Designing a nanobody against Pseudomonas protease inhibitor Inh

The target is the protease inhibitor Inh from Pseudomonas: MANSLLLLSPAQLAGNWTFYPQDDVDQACTVRLIAENRAFSPEVKCLQAWLGEVPKSWSPTPDGLFLMGNDGTDIVHMNRIEPGHYEVQLGAQRILVMVRANN

The starting binder is a nanobody, numbered sequentially along its chain like the target: QVQLVESGGGLVQAGGSLRLSCAASGFTFSIIQMHWYRQAPGKEREWVAAILVEGGRTHYADSVKGRFTISRDNAKNTVYLQMNSLKPEDTAVYYCNVVVELSDGELIGYWGQGTQVTVSA

Structure prediction before any mutation:
Amino acid sequence: MANSLLLLSPAQLAGNWTFYPQDDVDQACTVRLIAENRAFSPEVKCLQAWLGEVPKSWSPTPDGLFLMGNDGTDIVHMNRIEPGHYEVQLGAQRILVMVRANN
Amino acid sequence: QVQLVESGGGLVQAGGSLRLSCAASGFTFSIIQMHWYRQAPGKEREWVAAILVEGGRTHYADSVKGRFTISRDNAKNTVYLQMNSLKPEDTAVYYCNVVVELSDGELIGYWGQGTQVTVSA
């Protein structure tokens, strides 16, 4: 059975994650996904340059999660590659990576 | 009691169009996301398109952008997938998926039975 058929709970996705563009790991930032309100702490400001806005919340999907802006508008769908490792292609040349933080 | 019923699949020549429907009924909690996925023979199920109930925003997999349109009829609790410029590679069983939010903030996903789309060269 493919893991893409399993909707993870907010509690299963919560915790510390590091975001970085695949071609520039020095631009990484680490934030916490909060299960109770599906928000971030601190604000994921590092993503502004890549996404054009700062995500305010997130929502699990059967094969990943949405990063969402104000008013619930979705910005991007992060695709689950394997547990603890999500990616999305931003245009033709850039991949945004999201991985569990090593803390 | 909860039901998702897909319809509208069939056989079509490359370059043609189909419109899929998924009617949702029997839900007692708020539907917050509606999706289309597809599964080709021998492959894993892959995401195709989504619509968020609040705001009505849509997202598409790169492989279908510009060709497929997801839409929703709020009054009928029905989601549609308009598929244009179909290619043989679009051949798959197409599945409707609905995500609901429970009163404690937990999410549950439900799947339809699927509808076959076959695109001949």

All structures here are computed, and every effect on binding is a prediction that has not been tested by experiment.

1. How does Ile32Gln change affinity for the target? It is predicted to lower it. The mutation replaces a hydrophobic side chain in the binder's CDR1 loop with a polar amide. Neither version settles into a reliable position on the target, so there are no contacts to explain the difference. The starting design remains the best so far.

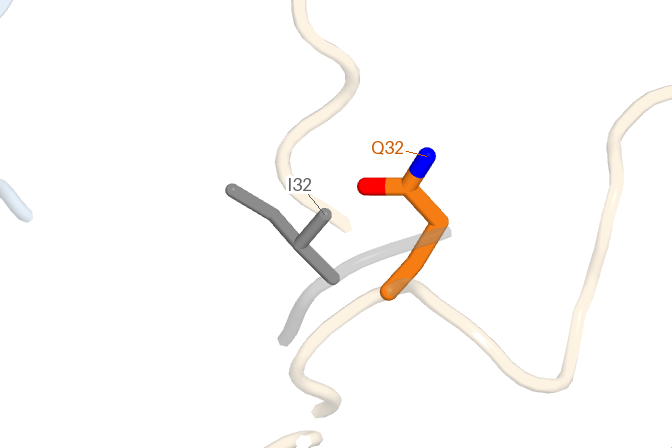
Ile32Gln, with the old binder laid onto the new pose and no target residue near enough to draw; in the close-ups, old side chains are gray, new ones orange and target residues blue. Here and below, any dashes link polar atoms that lie close in one sampled model; the text follows the consensus of the predictions, so the two can differ.

2. Does the variant with Glu106Gln and Leu107Pro outperform the best design so far at binding? No, it is predicted to underperform. These CDR3 mutations remove a negative charge and introduce a proline, which restricts the backbone and has no amide hydrogen to donate. The placement on the target is still uncertain, and neither mutation can be blamed individually. Both are dropped.

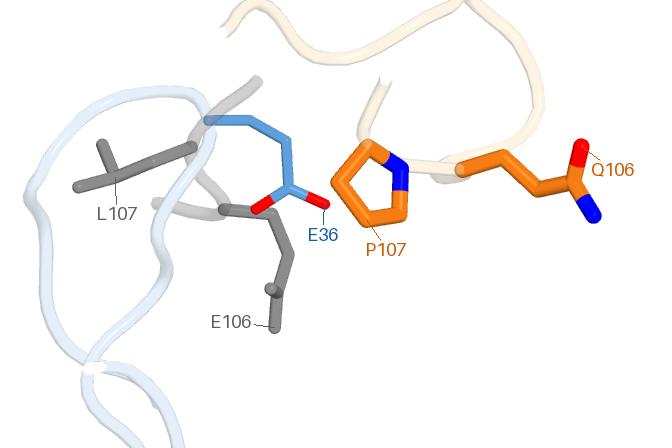
Glu106Gln and Leu107Pro near the target's Glu36, with the old binder laid onto the new pose.

3. Can the Glu106Asp variant out-bind the best design so far? Yes, the prediction is that it can. The CDR3 side chain keeps its charge but is one carbon shorter, and the binder now takes up a well-defined position, with Asp106 grazing the target's Leu6 and Ser9. Such light contact hardly explains the gain, though the shorter side chain may help the loop settle against the target. Asp106 is carried forward.

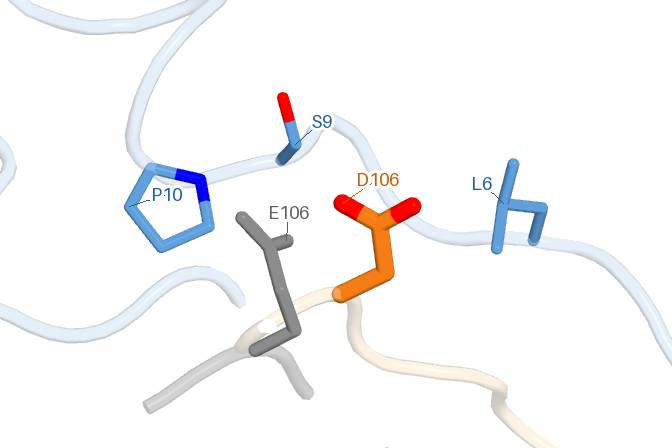
Glu106Asp beside the target's Leu6, Ser9 and Pro10.

4. How does Leu52Glu change affinity for the target? It is predicted to lower it sharply. Leu52, in the binder's CDR2, rests against the aromatic ring of the target's Phe66, and with glutamate there the binder loses its defined position. A likely reason is that a carboxylate is costly to take out of water and press against a nonpolar surface. Leu52 stays.

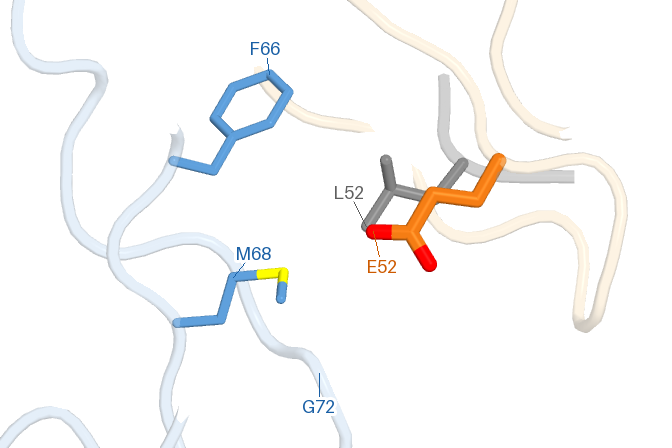
Leu52Glu with the target's Phe66, Met68 and Gly72.

5. Does the variant with Leu52Met and Glu101Lys outperform the best design so far? No, its predicted binding is weaker. Before the change, Leu52 touches the target's Phe66, and Glu101 in CDR3 forms a salt bridge with the target's Arg38. Afterward the binder cannot be placed reliably. Methionine is hydrophobic but more flexible than leucine, and lysine would put a positive charge near the arginine. Either could account for the loss, and neither is kept.

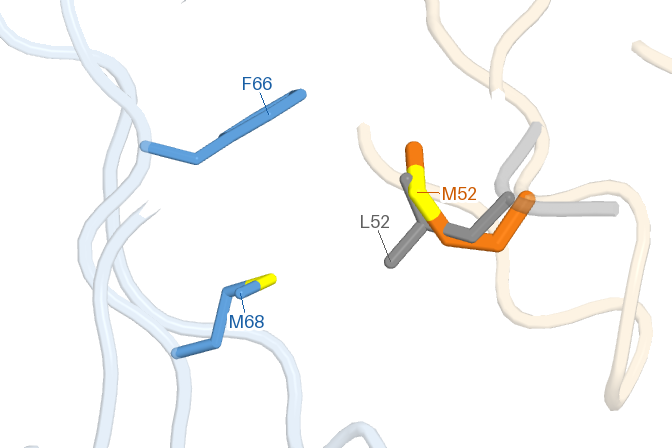
Leu52Met near the target's Phe66 and Met68, with the variant laid onto the earlier design's pose.

6. Can the Leu52Gln variant out-bind the best design so far? No, it is expected to fall short. Glutamine is uncharged, yet the binder again loses the defined position in which Leu52 meets the target's Phe66. Charge alone therefore seems not to explain step 4. The replacements tried here are all consistent with Phe66 favoring a compact, branched, nonpolar partner, and the leucine is retained.

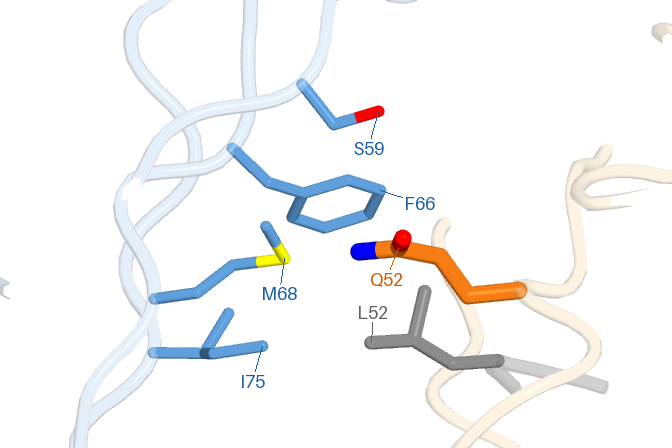
Leu52Gln among the target's Ser59, Phe66, Met68 and Ile75.

7. How do Asp104Asn and Leu107Trp together change affinity for the target? They are predicted to raise it. In CDR3, Leu107 makes a backbone-to-backbone hydrogen bond with the target's Leu7 and lies against the target's Leu7 and Pro60. Trp107 preserves all of this, and its broad ring also reaches the target's Ser9 and Pro10. Position 104 has no lasting contact in either form. Elsewhere, the binder's Arg57 comes to rest on the target's Asp71, while the salt bridge from the binder's Glu101 to the target's Arg38 disappears, so that bridge appears dispensable. The tryptophan's wider coverage is a plausible source of the gain, although it is not tested alone. Both mutations are carried forward.

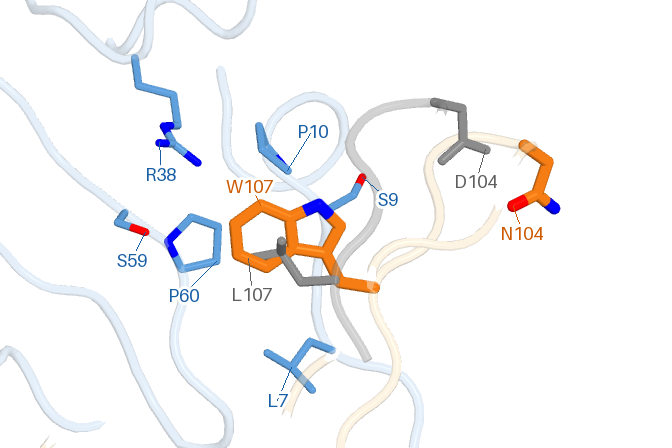
Asp104Asn and Leu107Trp, with the target's Leu7, Ser9, Pro10, Arg38, Ser59 and Pro60.

8. Does the Arg57Phe variant outperform the best design so far at binding? Yes, it is predicted to. Arg57, in CDR2, lies along the target's Asp71 and Gly72 and forms a hydrogen bond with the backbone of Asp71. Phenylalanine gives up that bond but stays in contact with both residues. A flat, rigid ring may suit the exposed backbone around a glycine better than a long, flexible chain does. Phe57 is adopted.

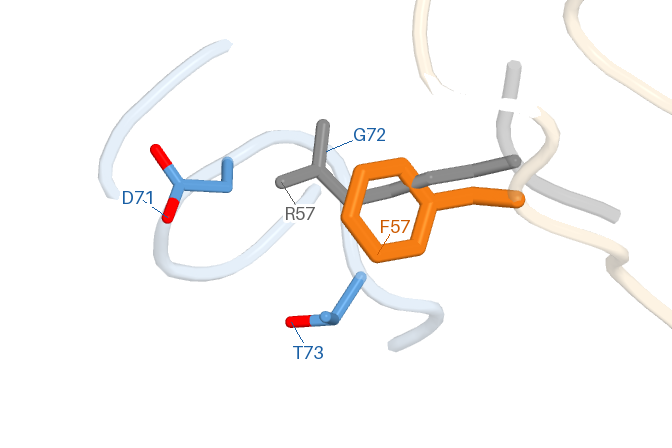
Arg57Phe beside the target's Asp71, Gly72 and Thr73.

9. Can the variant with Ser103Pro and Ile108Leu out-bind the best design so far? Yes, in the prediction it can. Both mutations are in CDR3. Ile108 touches only the target's Ser4, whereas Leu108, which branches farther from the backbone, spreads across Ser4, Leu5 and Leu6 of the target's N-terminal strand. Position 103 makes no consistent contact before or after, though proline could stiffen the loop. Better nonpolar packing and a firmer loop may each contribute, and the pair is kept.

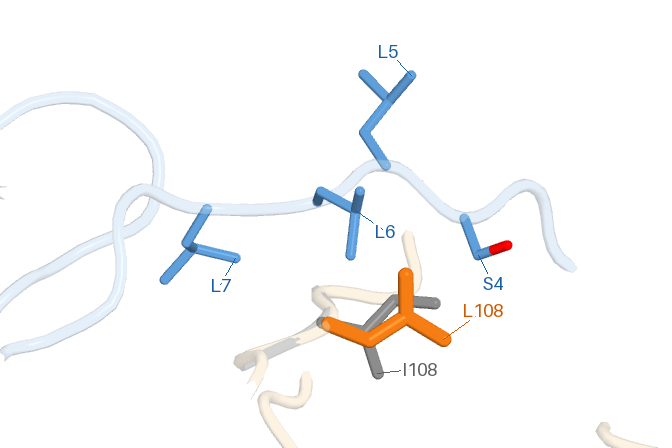
Ile108Leu alongside the target's Ser4, Leu5, Leu6 and Leu7.

10. How does Phe57His change affinity for the target? It is predicted to raise it. Phe57 lies against the target's Asp71 and Gly72. His57 lies against Gly72 and Thr73 instead, and it restores the hydrogen bond to the Asp71 backbone that arginine made. Histidine seems to combine the useful features of both predecessors, a flat ring and a group able to form hydrogen bonds. It is carried forward.

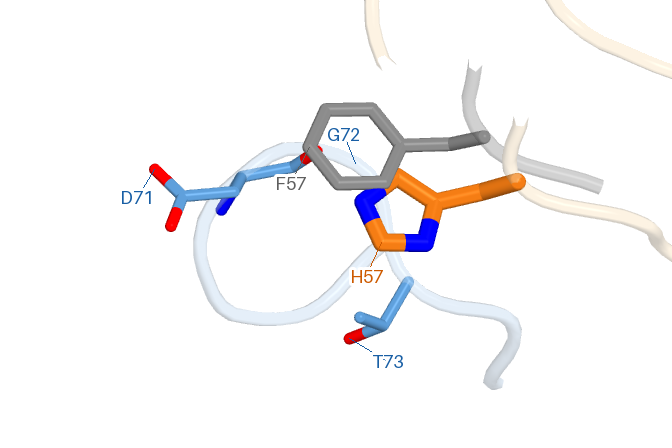
Phe57His next to the target's Asp71, Gly72 and Thr73.

11. Does the variant with Phe29Asp and Val100Thr outperform the best design so far? Yes, it is expected to bind more strongly. Position 29 in CDR1 and position 100 in CDR3 both become more polar, but neither touches the target consistently, before or after. The contacts do not explain the gain, which may come indirectly from the shape of the loops. Both mutations are kept.

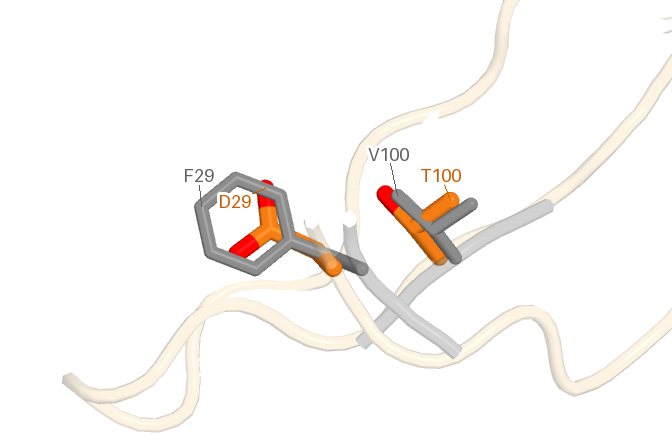
Phe29Asp and Val100Thr, with no target residue near enough to draw.

12. Can the variant with Gln33Trp and Leu108Gly out-bind the best design so far? No, it is predicted to fall far short. Gln33, in CDR1, forms hydrogen bonds with the target's Ser59 and the backbone of its Pro60, while Leu108 covers the target's Ser4, Leu5 and Leu6. With both replaced, the binder has no dependable position. Tryptophan may be too bulky to reproduce the amide's bonds, and glycine removes the leucine's packing while loosening the backbone. Their effects cannot be separated, and both are discarded.

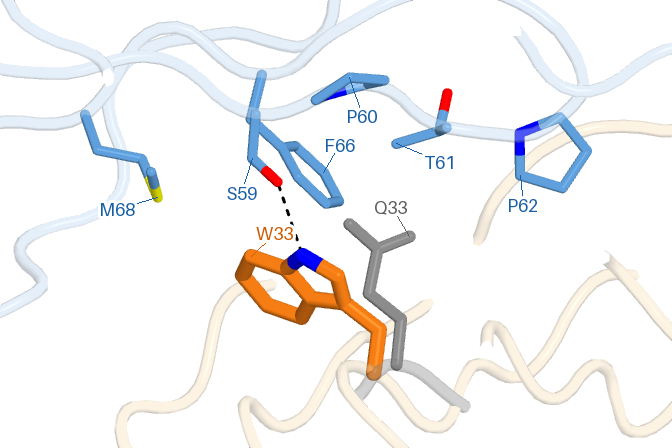
Gln33Trp with the target's Ser59, Pro60, Thr61, Pro62, Phe66 and Met68.

13. How do Asp106Glu and Gly109Lys together change affinity for the target? They are predicted to leave it about the same. In CDR3, Asp106 sits against the target's Leu6, which Glu106 only brushes. Lys109 keeps the glycine's backbone hydrogen bond with the target's Leu5, adds packing against the target's Leu5 and Pro62, and forms a hydrogen bond with the Pro62 backbone. The binder's Asn97 also reaches Pro62. However, the binder's Leu4 loses touch with the target's Ala2, and the binder's Trp111 loses its backbone hydrogen bond with the target's Asn3. The gains and losses may cancel, and the best design so far is unchanged.

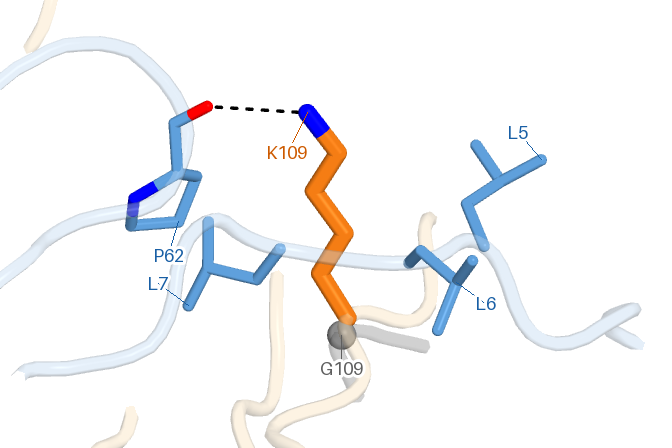
Gly109Lys near the target's Leu5, Leu6, Leu7 and Pro62.

14. Does the Ala50Tyr variant outperform the best design so far at binding? No, it is predicted to underperform by a wide margin. Ala50, in CDR2, touches the target's Phe66. Tyr50 does too, but the binder's Trp47, Leu52 and His57 lose their contacts with the target's His77, Phe66 and Thr73, respectively. The large ring probably acts as a wedge in a space that suits a methyl group. Ala50 stays.

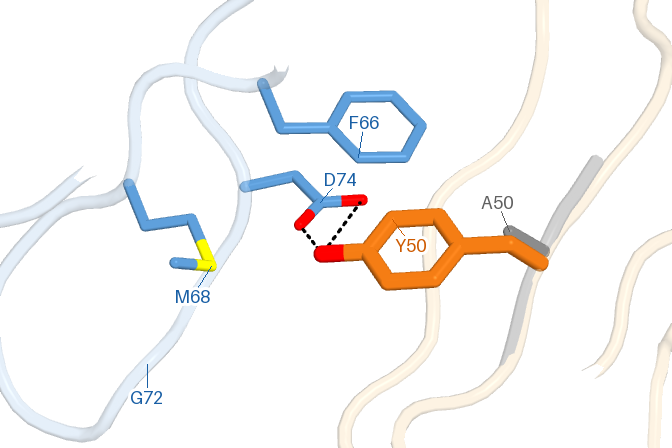
Ala50Tyr with the target's Phe66, Met68, Gly72 and Asp74.

15. Can the Thr58Lys variant out-bind the best design so far? No, the prediction is roughly a tie. Threonine and lysine alike make only glancing contact with the target's Asp74 from this CDR2 position. No salt bridge appears, which suggests that the new positive charge is poorly placed to use the nearby acid. Thr58 is retained.

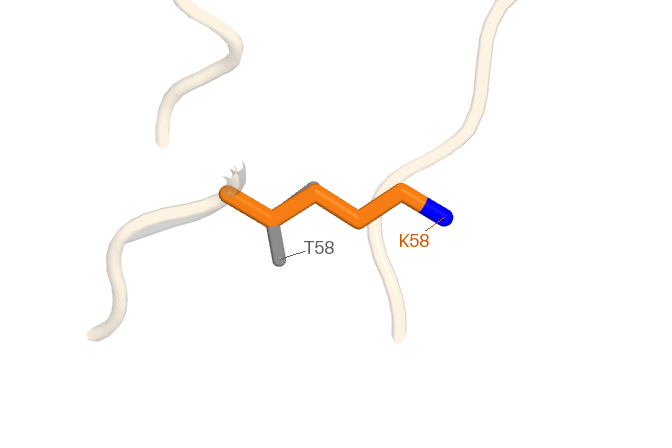
Thr58Lys, with no target residue close enough to be shown.

16. How does His35Leu change affinity for the target? It is predicted to make little difference. His35, in CDR1, sits against the target's Thr61, Pro62 and Phe66. Leucine keeps Thr61 and Phe66 but no longer reaches Pro62. The position seems mainly to fill space, which either side chain can do, and His35 stays.

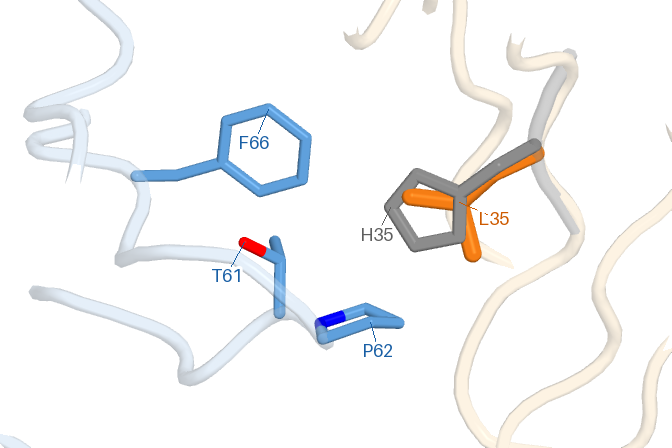
His35Leu against the target's Thr61, Pro62 and Phe66.

The best design overall is the one from step 11, which has a confidently modeled interface and is predicted to bind far better than the start. It carries Phe29Asp, Arg57His, Val100Thr, Ser103Pro, Asp104Asn, Glu106Asp, Leu107Trp and Ile108Leu.

Its sequence is: QVQLVESGGGLVQAGGSLRLSCAASGFTDSIIQMHWYRQAPGKEREWVAAILVEGGHTHYADSVKGRFTISRDNAKNTVYLQMNSLKPEDTAVYYCNVVTELPNGDWLGYWGQGTQVTVSA

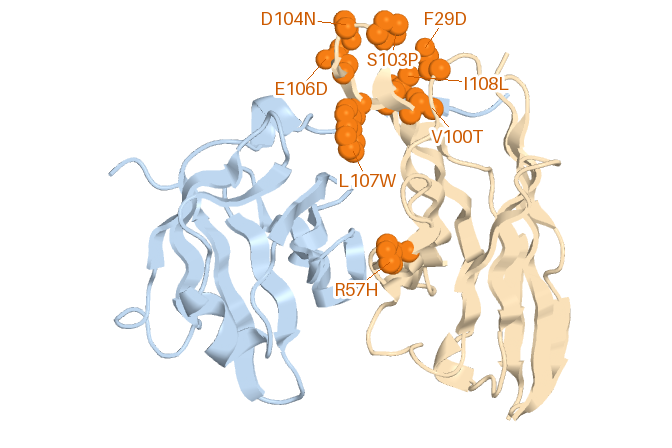
The whole final complex, with the target pale blue, the binder pale orange and the side chains that differ from the start as orange spheres.

The predictions favor a binder that pairs with the target's N-terminal strand. The backbones of the binder's Trp107, Gly109 and Trp111 form hydrogen bonds with the target's Leu7, Leu5 and Asn3, respectively. Side chains with ample nonpolar surface appear to suit this stretch: tryptophan at 107 reaches the target's Leu7, Pro10, Arg38 and Pro60, and leucine at 108 covers its Ser4, Leu5 and Leu6. The short aspartate is favored at 106, at least with glycine at 109.

Around the target's Phe66, the predictions favor a close fit, with a small residue at binder position 50, leucine at 52, and histidine or leucine at 35. The binder's Trp47 and His59 complete this patch, though neither is varied. Nearby, hydrogen bonds run from the binder's Gln33 to the target's Ser59 and Pro60, from its Tyr37 to the target's Asp63, and from its His59 and Tyr60 to the target's Asp74. At binder position 57, a ring that can also form a hydrogen bond does best against the target's Asp71 to Thr73.

The changes to avoid, by these predictions, are a bulky ring at 50, a polar or charged side chain at 52, and tryptophan at 33 combined with glycine at 108. Added positive charge at 58 brings no expected benefit, and new contacts seem to offer little when they come at the cost of the backbone pairing along the target's strand.